Scientist: The target is a bacterial DUF2442 domain-containing protein: MDVLHVSVLPDFILRLDYANGEQRQFDMKPLLQMSPWNRIAAPERFEKAYIDYGTVVWPGNIDIAPETLYADSIPLPRPSGQRVSA

The starting antibody Fv, numbered sequentially along its heavy (HC) and light (LC) chains, is: VH: QVQLQQSGPRLVRPSQTLSLTCAISGDSDEDDPIIVSWIRQSPSRGLEWLGRTYLHSRGKDDYAVSVKSRITVNPDTSRNQFTLQLNSVTPEDTALYYCARIAIIPGTRSQYFEYWGQGTLVTVSS VL: QSALTQPASVSGSPGQSITISCTGTSSDEGFEAYASWYQQHPDKAPKVLLYEASKRPSGVSSRFSGSKSGNTASLTISGLQAEDQADYHCSSQDDSHKWVFGGGTKLTVL

The two are predicted to dock like this:
Amino acid sequence: MDVLHVSVLPDFILRLDYANGEQRQFDMKPLLQMSPWNRIAAPERFEKAYIDYGTVVWPGNIDIAPETLYADSIPLPRPSGQRVSA
Amino acid sequence: QVQLQQSGPRLVRPSQTLSLTCAISGDSDEDDPIIVSWIRQSPSRGLEWLGRTYLHSRGKDDYAVSVKSRITVNPDTSRNQFTLQLNSVTPEDTALYYCARIAIIPGTRSQYFEYWGQGTLVTVSS
Amino acid sequence: QSALTQPASVSGSPGQSITISCTGTSSDEGFEAYASWYQQHPDKAPKVLLYEASKRPSGVSSRFSGSKSGNTASLTISGLQAEDQADYHCSSQDDSHKWVFGGGTKLTVL
Repeated sequence: MDVLHVSVLPDFILRLDYANGEQRQFDMKPLLQMSPWNRIAAPERFEKAYIDYGTVVWPGNIDIAPETLYADSIPLPRPSGQRVSA
Repeated sequence: QVQLQQSGPRLVRPSQTLSLTCAISGDSDEDDPIIVSWIRQSPSRGLEWLGRTYLHSRGKDDYAVSVKSRITVNPDTSRNQFTLQLNSVTPEDTALYYCARIAIIPGTRSQYFEYWGQGTLVTVSS
Repeated sequence: QSALTQPASVSGSPGQSITISCTGTSSDEGFEAYASWYQQHPDKAPKVLLYEASKRPSGVSSRFSGSKSGNTASLTISGLQAEDQADYHCSSQDDSHKWVFGGGTKLTVL
């Protein structure tokens, strides 16, 4: 399942918009104590997240497996009635 | 500013391998991904994307279906260079070849070709 | 790969506004939001004018603007000038994350 957009929320939380219209949140804090994600534990670096090859990527060749990102995220209620567009 | 400088021969005989090099200089942030595409242009096909290659990063290379069986792009990390090799060329591979660097936009998958090489006209002829 | 359809040519007079369309197939849902536009003068490499449908890189004149509707992205050039005479290309990614280009549009300034 491809991620289309990522928003950085306070406290190292990612909001994810998926191609199928799902919106989910992912808490990065458990991973930030581990290599290589400890290198993005500063908010200034964390906020530079972008999307490539269907998942979340940070400068410095740091990413998350798309399966992990989906499986460990928490679903959010869908926005009322609106078409998703970028 | 980032500059892309192309080099390579301008005449290649049919069945041989076309080889072009793209050198990247002027990079301002060492953590930024370097992602380069090769794009060619001919009167009959216009601009045609050939493939994408990553330097110093985990991203997956990908190639246009039309050339996938014949194309290789070799990064040279010590020189910040990419070398395109297109095997078994025919006159239909005659084109103006560009390398271009992709810009990445935070928060989205949106990408565009921000910096382009000067172009190399390659003629495939007997 | 899907093709992007552009008119082969458009023309306008100095001071006018012109619009160039770029239409994907009905199966390329959402491509127009990621469209980019390139200007190419004779014997020059393409130069980006717009990305993400309507955003301008630093240094690009505000005379170039973009919009999207349905599966179509549009480039509008206002206050047309002689130096705007060039080829214009749209581009985006298809469902397989491969890049595709439109066939290009030759703009003639009369």

Colleague: Every structure and outcome here is a computed prediction, with no binding measurements behind it.

Scientist: Would you expect HC I104P/G107L to help this binder engage the target?

Colleague: No, it should hinder engagement severely. In the starting design, our baseline, HC I104 rests against target Y50, and HC G107 forms backbone hydrogen bonds with target V6 and A49. The variant has no reliable placement. Proline restricts a backbone and leucine adds bulk, so either swap could disturb this stretch of CDR-H3.

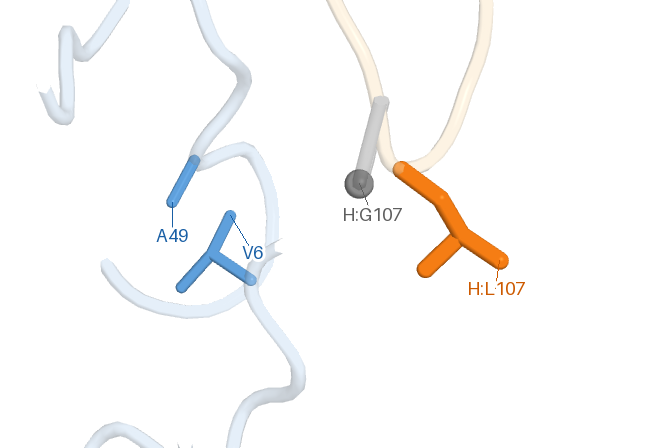
HC G107L is overlaid on the earlier pose near target V6 and A49, with the old residue gray, the new one orange and the target blue. Only one of the repeated predictions is pictured each time, with dashes for its possible hydrogen bonds; some don't hold up in repeat predictions, and the text doesn't count them.

Scientist: Is HC Y54F/Q111H worse at binding than the baseline?

Colleague: Yes, it's predicted to be worse. Phenylalanine lacks the hydroxyl of HC Y54, and the hydrogen bond to target D52 disappears. HC Q111 only grazes D52, whereas histidine lies against target Y50 and bonds to the target's I51 backbone. Neither swap can be blamed separately.

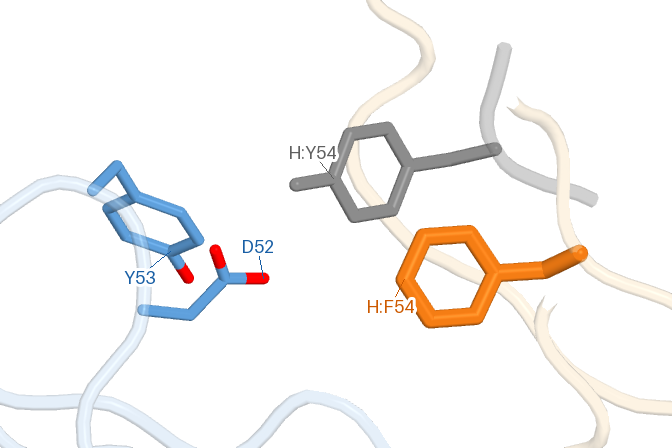
HC Y54F is shown with target D52 and Y53.

Scientist: Should I expect HC Y54K to boost binding?

Colleague: Yes, a boost is predicted, and this becomes the baseline. The lysine also gives up the bond to target D52 and finds no lasting partner. Elsewhere, HC R58 settles against target A65 and P66, while LC H97 loses its hydrogen bond to target D2. The benefit may be indirect, through how CDR-H2 sits.

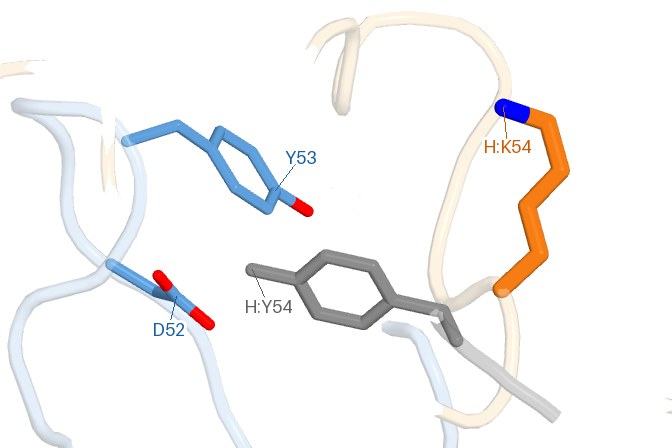
HC Y54K is shown with target D52 and Y53.

Scientist: What's your verdict on HC G107R/R109N: a help, a hindrance, or neither?

Colleague: A predicted hindrance, and the pose changes. HC 107 trades backbone bonds with target H5, V6 and A49 for bonds with V8 and E47. HC 109 leaves target I51 to lie against H5, V6 and Y50 and bond to the A49 backbone. I infer that this alignment suits the loop less well.

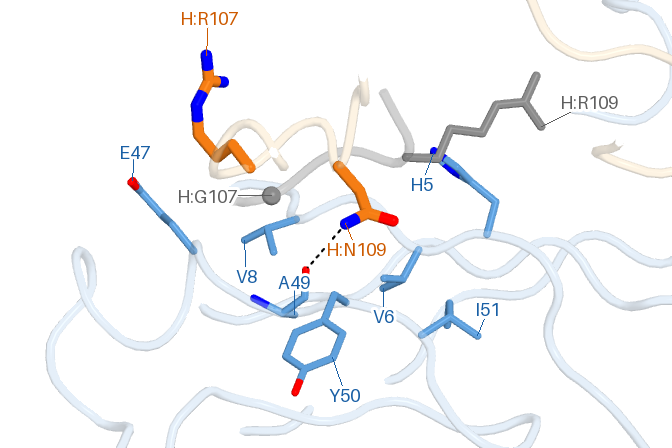
HC G107R/R109N is shown in the new pose with target H5, V6, V8, E47, A49, Y50 and I51.

Scientist: What is the expected affinity change for HC D31Y?

Colleague: None to speak of is expected, so the baseline stays. In CDR-H1, the aspartate only brushes target R45, a helix residue, while tyrosine packs against it. The closer contact brings no evident advantage.

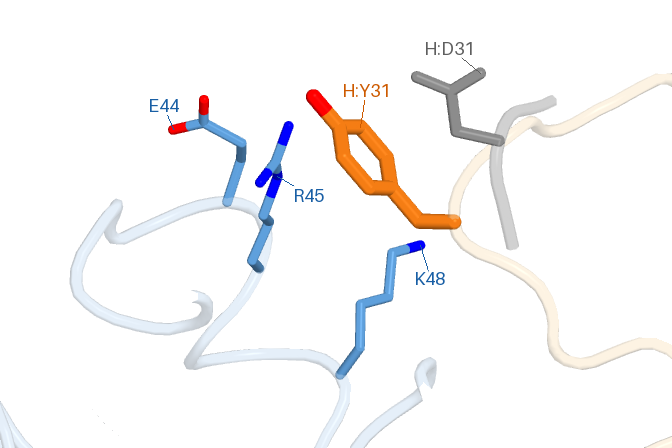
HC D31Y is shown with target E44, R45 and K48.

Scientist: Would you expect HC R58K to help engagement?

Colleague: No, it should hinder it. The arginine lies along target A65 and P66 and forms a salt bridge with E67, whereas lysine merely skims target N61. HC S57 gains contact with N61, but HC P33 loses target P59. Positive charge alone apparently can't replace arginine's reach and broad tip.

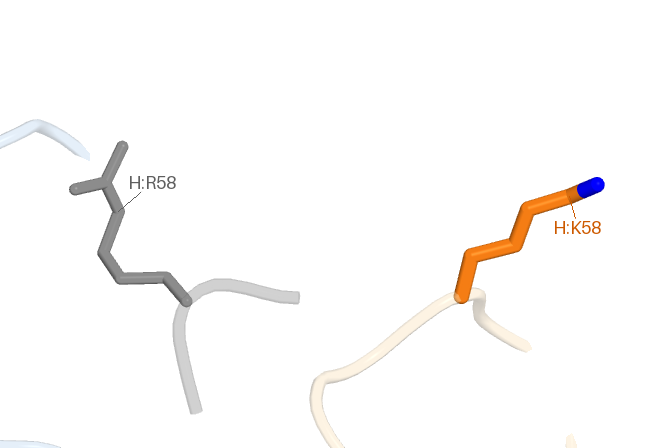
HC R58K is shown with no target residue near enough to draw.

Scientist: Is HC R58W worse at binding than the baseline?

Colleague: Yes, worse in the prediction. Tryptophan contacts target Y53, T55, D63 and P66, with a hydrogen bond to D63, but gives up the E67 salt bridge. HC P33, HC R52 and HC R109 gain contacts too, yet HC T108 loses its backbone pairing with target I51. Those losses may outweigh the added packing.

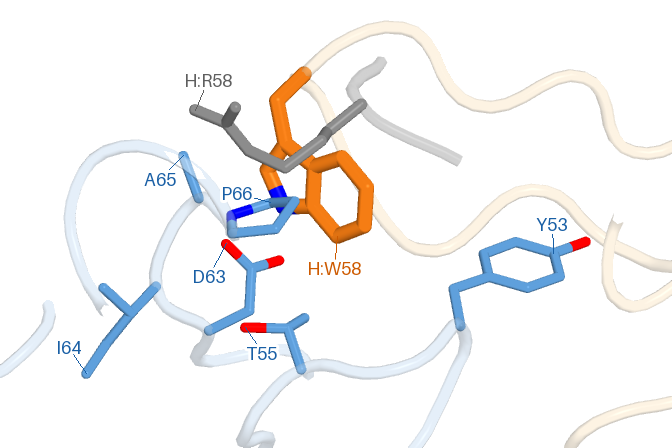
HC R58W is shown with target Y53, T55, D63, I64, A65 and P66.

Scientist: Should I expect HC R52Y/T108W to boost binding?

Colleague: No, expect a steep decline. In the baseline, HC R52 forms a salt bridge with target D52, and HC T108 pairs with the backbone of target I51. No dependable pose emerges for the variant. The lost charge and the added bulk are both plausible causes.

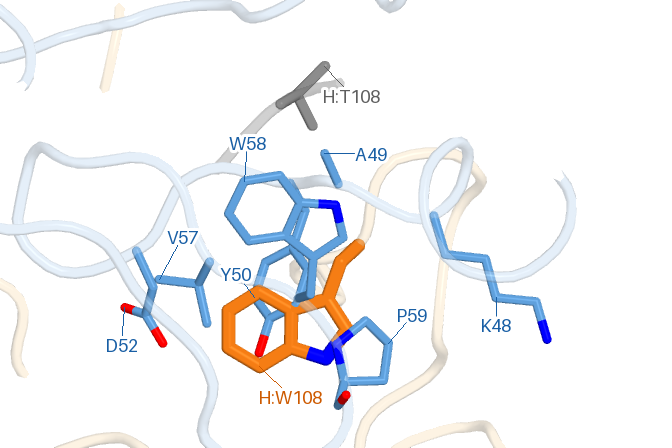
HC T108W is overlaid on the earlier pose near target residues including Y50, D52, V57 and W58.

Scientist: Is HC I104V a help, a hindrance, or neither?

Colleague: A help, by the prediction, and it joins the baseline. Both side chains sit against target Y50, so the contacts don't explain the gain. Valine is similarly branched and hydrophobic but one carbon smaller, which may fit more comfortably beside the ring.

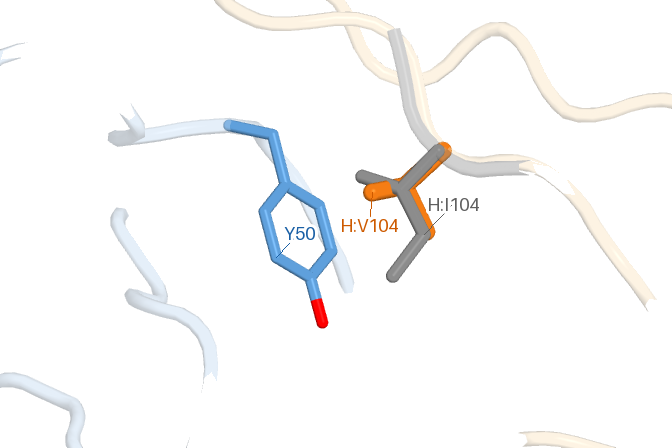
HC I104V is shown with target Y50.

Scientist: What affinity change is expected for HC G107D?

Colleague: A large predicted decrease. The glycine pairs with the backbone of target V6 and A49, and with aspartate the binder can't be placed with confidence. This round isolates the position, suggesting that such a close approach leaves little room for a charged side chain, or needs glycine's flexibility.

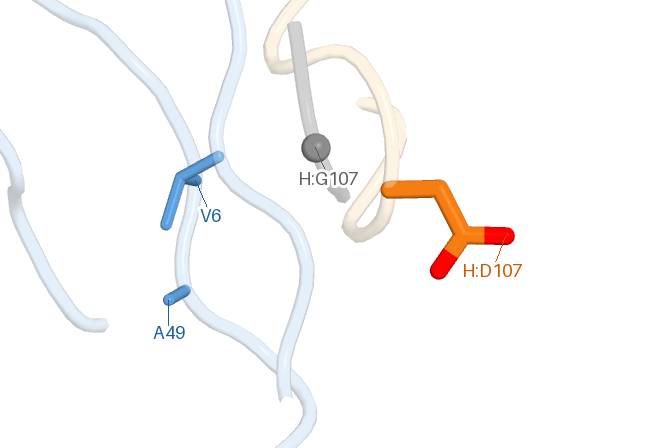
HC G107D is overlaid on the earlier pose near target V6 and A49.

Scientist: Would you expect LC G30D to help engagement?

Colleague: No, modelled engagement seems unaffected, and the swap isn't kept. Neither residue at this CDR-L1 position holds a contact with the target, which probably explains why the added charge matters little.

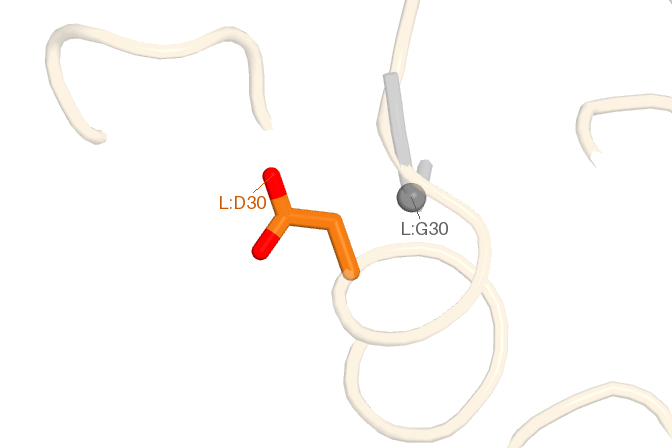
LC G30D is shown with no target residue near enough to draw.

Scientist: Is HC G59K with LC D94G worse at binding than the baseline?

Colleague: No, it's predicted to be better, and both swaps carry forward. HC G59 hardly reaches target Y53, but lysine lies against that ring and forms a salt bridge with target D63. LC 94 has no stable target contact before or after.

Elsewhere, HC D31 meets target P59, HC P33 meets target Y50, and HC K54 hydrogen-bonds to that same tyrosine. HC H56 and HC D62 lose contact with target Y53, and HC R58 loses a salt bridge to target D63. The new lysine's chemistry suits the site, but this round can't divide the credit.

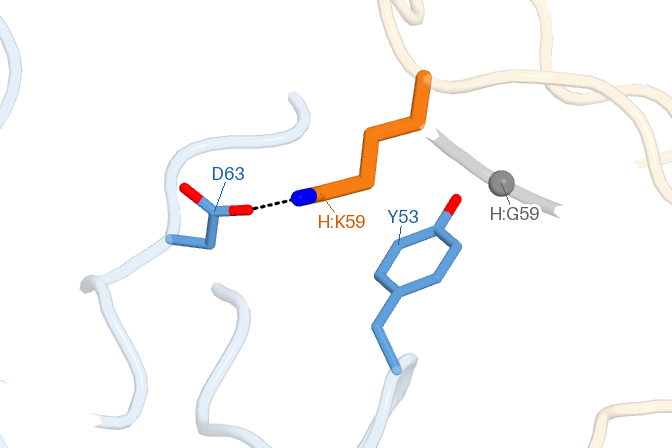
HC G59K is shown with target Y53 and D63.

Scientist: Should I expect LC H97N to boost binding?

Colleague: No, expect no real change, so histidine stays. It nestles against target D52 and Y53, bonding to D52 and the Y53 backbone. Asparagine keeps only the hydrogen bond to D52, which suggests a smaller polar residue is enough.

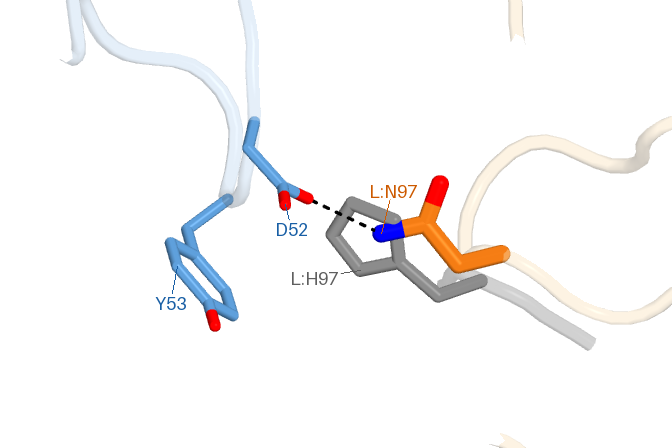
LC H97N is shown with target D52 and Y53.

Scientist: What's your verdict on HC G107H?

Colleague: A major hindrance to predicted binding. The glycine's backbone bonds to target H5, V6 and A49, while the histidine variant finds no convincing position. With aspartate also faring badly, crowding or lost flexibility seems a likelier cause than negative charge.

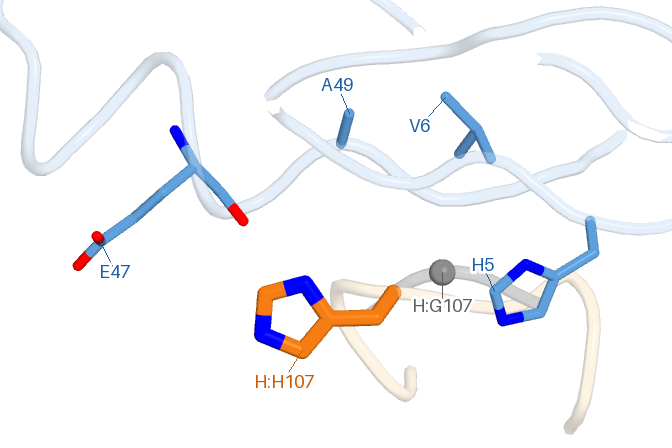
HC G107H is overlaid on the earlier pose near target H5, V6, E47 and A49.

Scientist: What is the expected affinity change for HC T108F?

Colleague: A sharp decrease is expected. Threonine touches target H5 and pairs with the backbone of target I51, both in strands. Phenylalanine leaves the pose uncertain. Threonine's compact, branched shape favors an extended backbone, and an aromatic ring may be too large here, consistent with the earlier tryptophan variant.

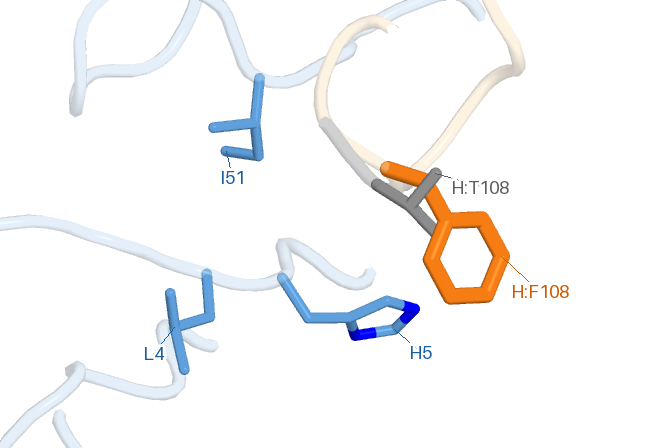
HC T108F is shown with target L4, H5 and I51.

Scientist: Would you expect HC I105L/G107S to help engagement?

Colleague: No, it should hinder it badly. HC I105 has only a glancing contact with target Y50, while HC G107 bonds to target H5, V6 and A49. The variant yields no trustworthy pose. Even serine may be too much at HC 107, though the leucine could contribute.

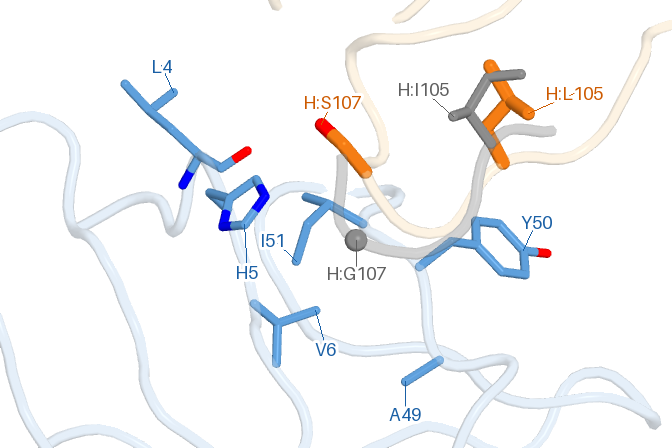
HC I105L/G107S is overlaid on the earlier pose near target L4, H5, V6, A49, Y50 and I51.

Scientist: Is HC V104A/Q111R worse at binding than the baseline?

Colleague: Yes, it's predicted to be far worse. HC V104 leans on target Y50, and HC Q111 hydrogen-bonds to target D52. The variant's placement is too uncertain to read contacts from. Alanine may be too short, or arginine too long despite its complementary charge.

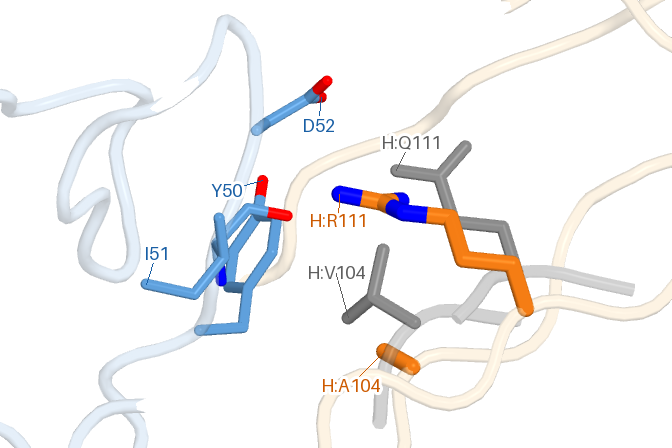
HC V104A/Q111R is overlaid on the earlier pose near target Y50, I51 and D52.

Scientist: Which design ranks best overall?

Colleague: The one carrying HC Y54K/G59K/I104V and LC D94G. It's predicted to bind far better than the start, with a confidently modelled interface: VH: QVQLQQSGPRLVRPSQTLSLTCAISGDSDEDDPIIVSWIRQSPSRGLEWLGRTKLHSRKKDDYAVSVKSRITVNPDTSRNQFTLQLNSVTPEDTALYYCARIAVIPGTRSQYFEYWGQGTLVTVSS VL: QSALTQPASVSGSPGQSITISCTGTSSDEGFEAYASWYQQHPDKAPKVLLYEASKRPSGVSSRFSGSKSGNTASLTISGLQAEDQADYHCSSQGDSHKWVFGGGTKLTVL

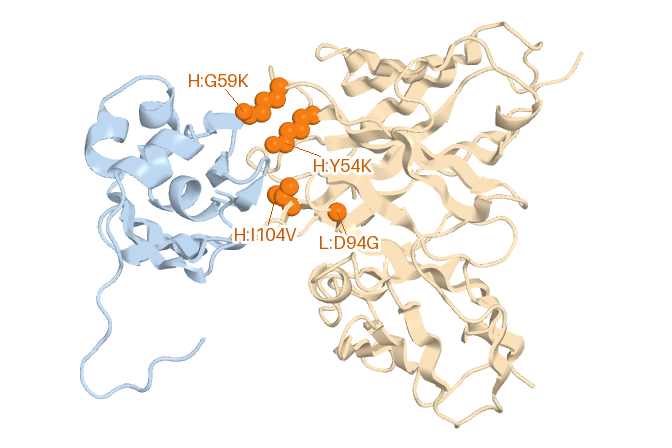
The whole final complex shows the target in pale blue and the binder in pale orange, with side chains that differ from the start as orange spheres.

Scientist: What does this target want from a binder?

Colleague: The predictions favor a CDR-H3 that pairs backbone to backbone with target V6, A49 and I51. That means glycine at HC 107 and compact threonine at HC 108, with valine preferred over isoleucine at HC 104, against target Y50.

They also favor complementary charges around that loop. In the best design, HC R52 and HC K54 form salt bridges with target D52, which also takes hydrogen bonds from HC Q111 and LC H97. HC K59 pairs with target D63 beside Y53. HC D29 and HC D31 meet target K48, and the latter also reaches R45. Arginine is preferred at HC 58 in the rounds that vary it, although it isn't among the final interface's main contacts.

The predictions argue against replacing the glycine at HC 107, putting an aromatic ring at HC 108, or accepting extra packing at the cost of the backbone pairing.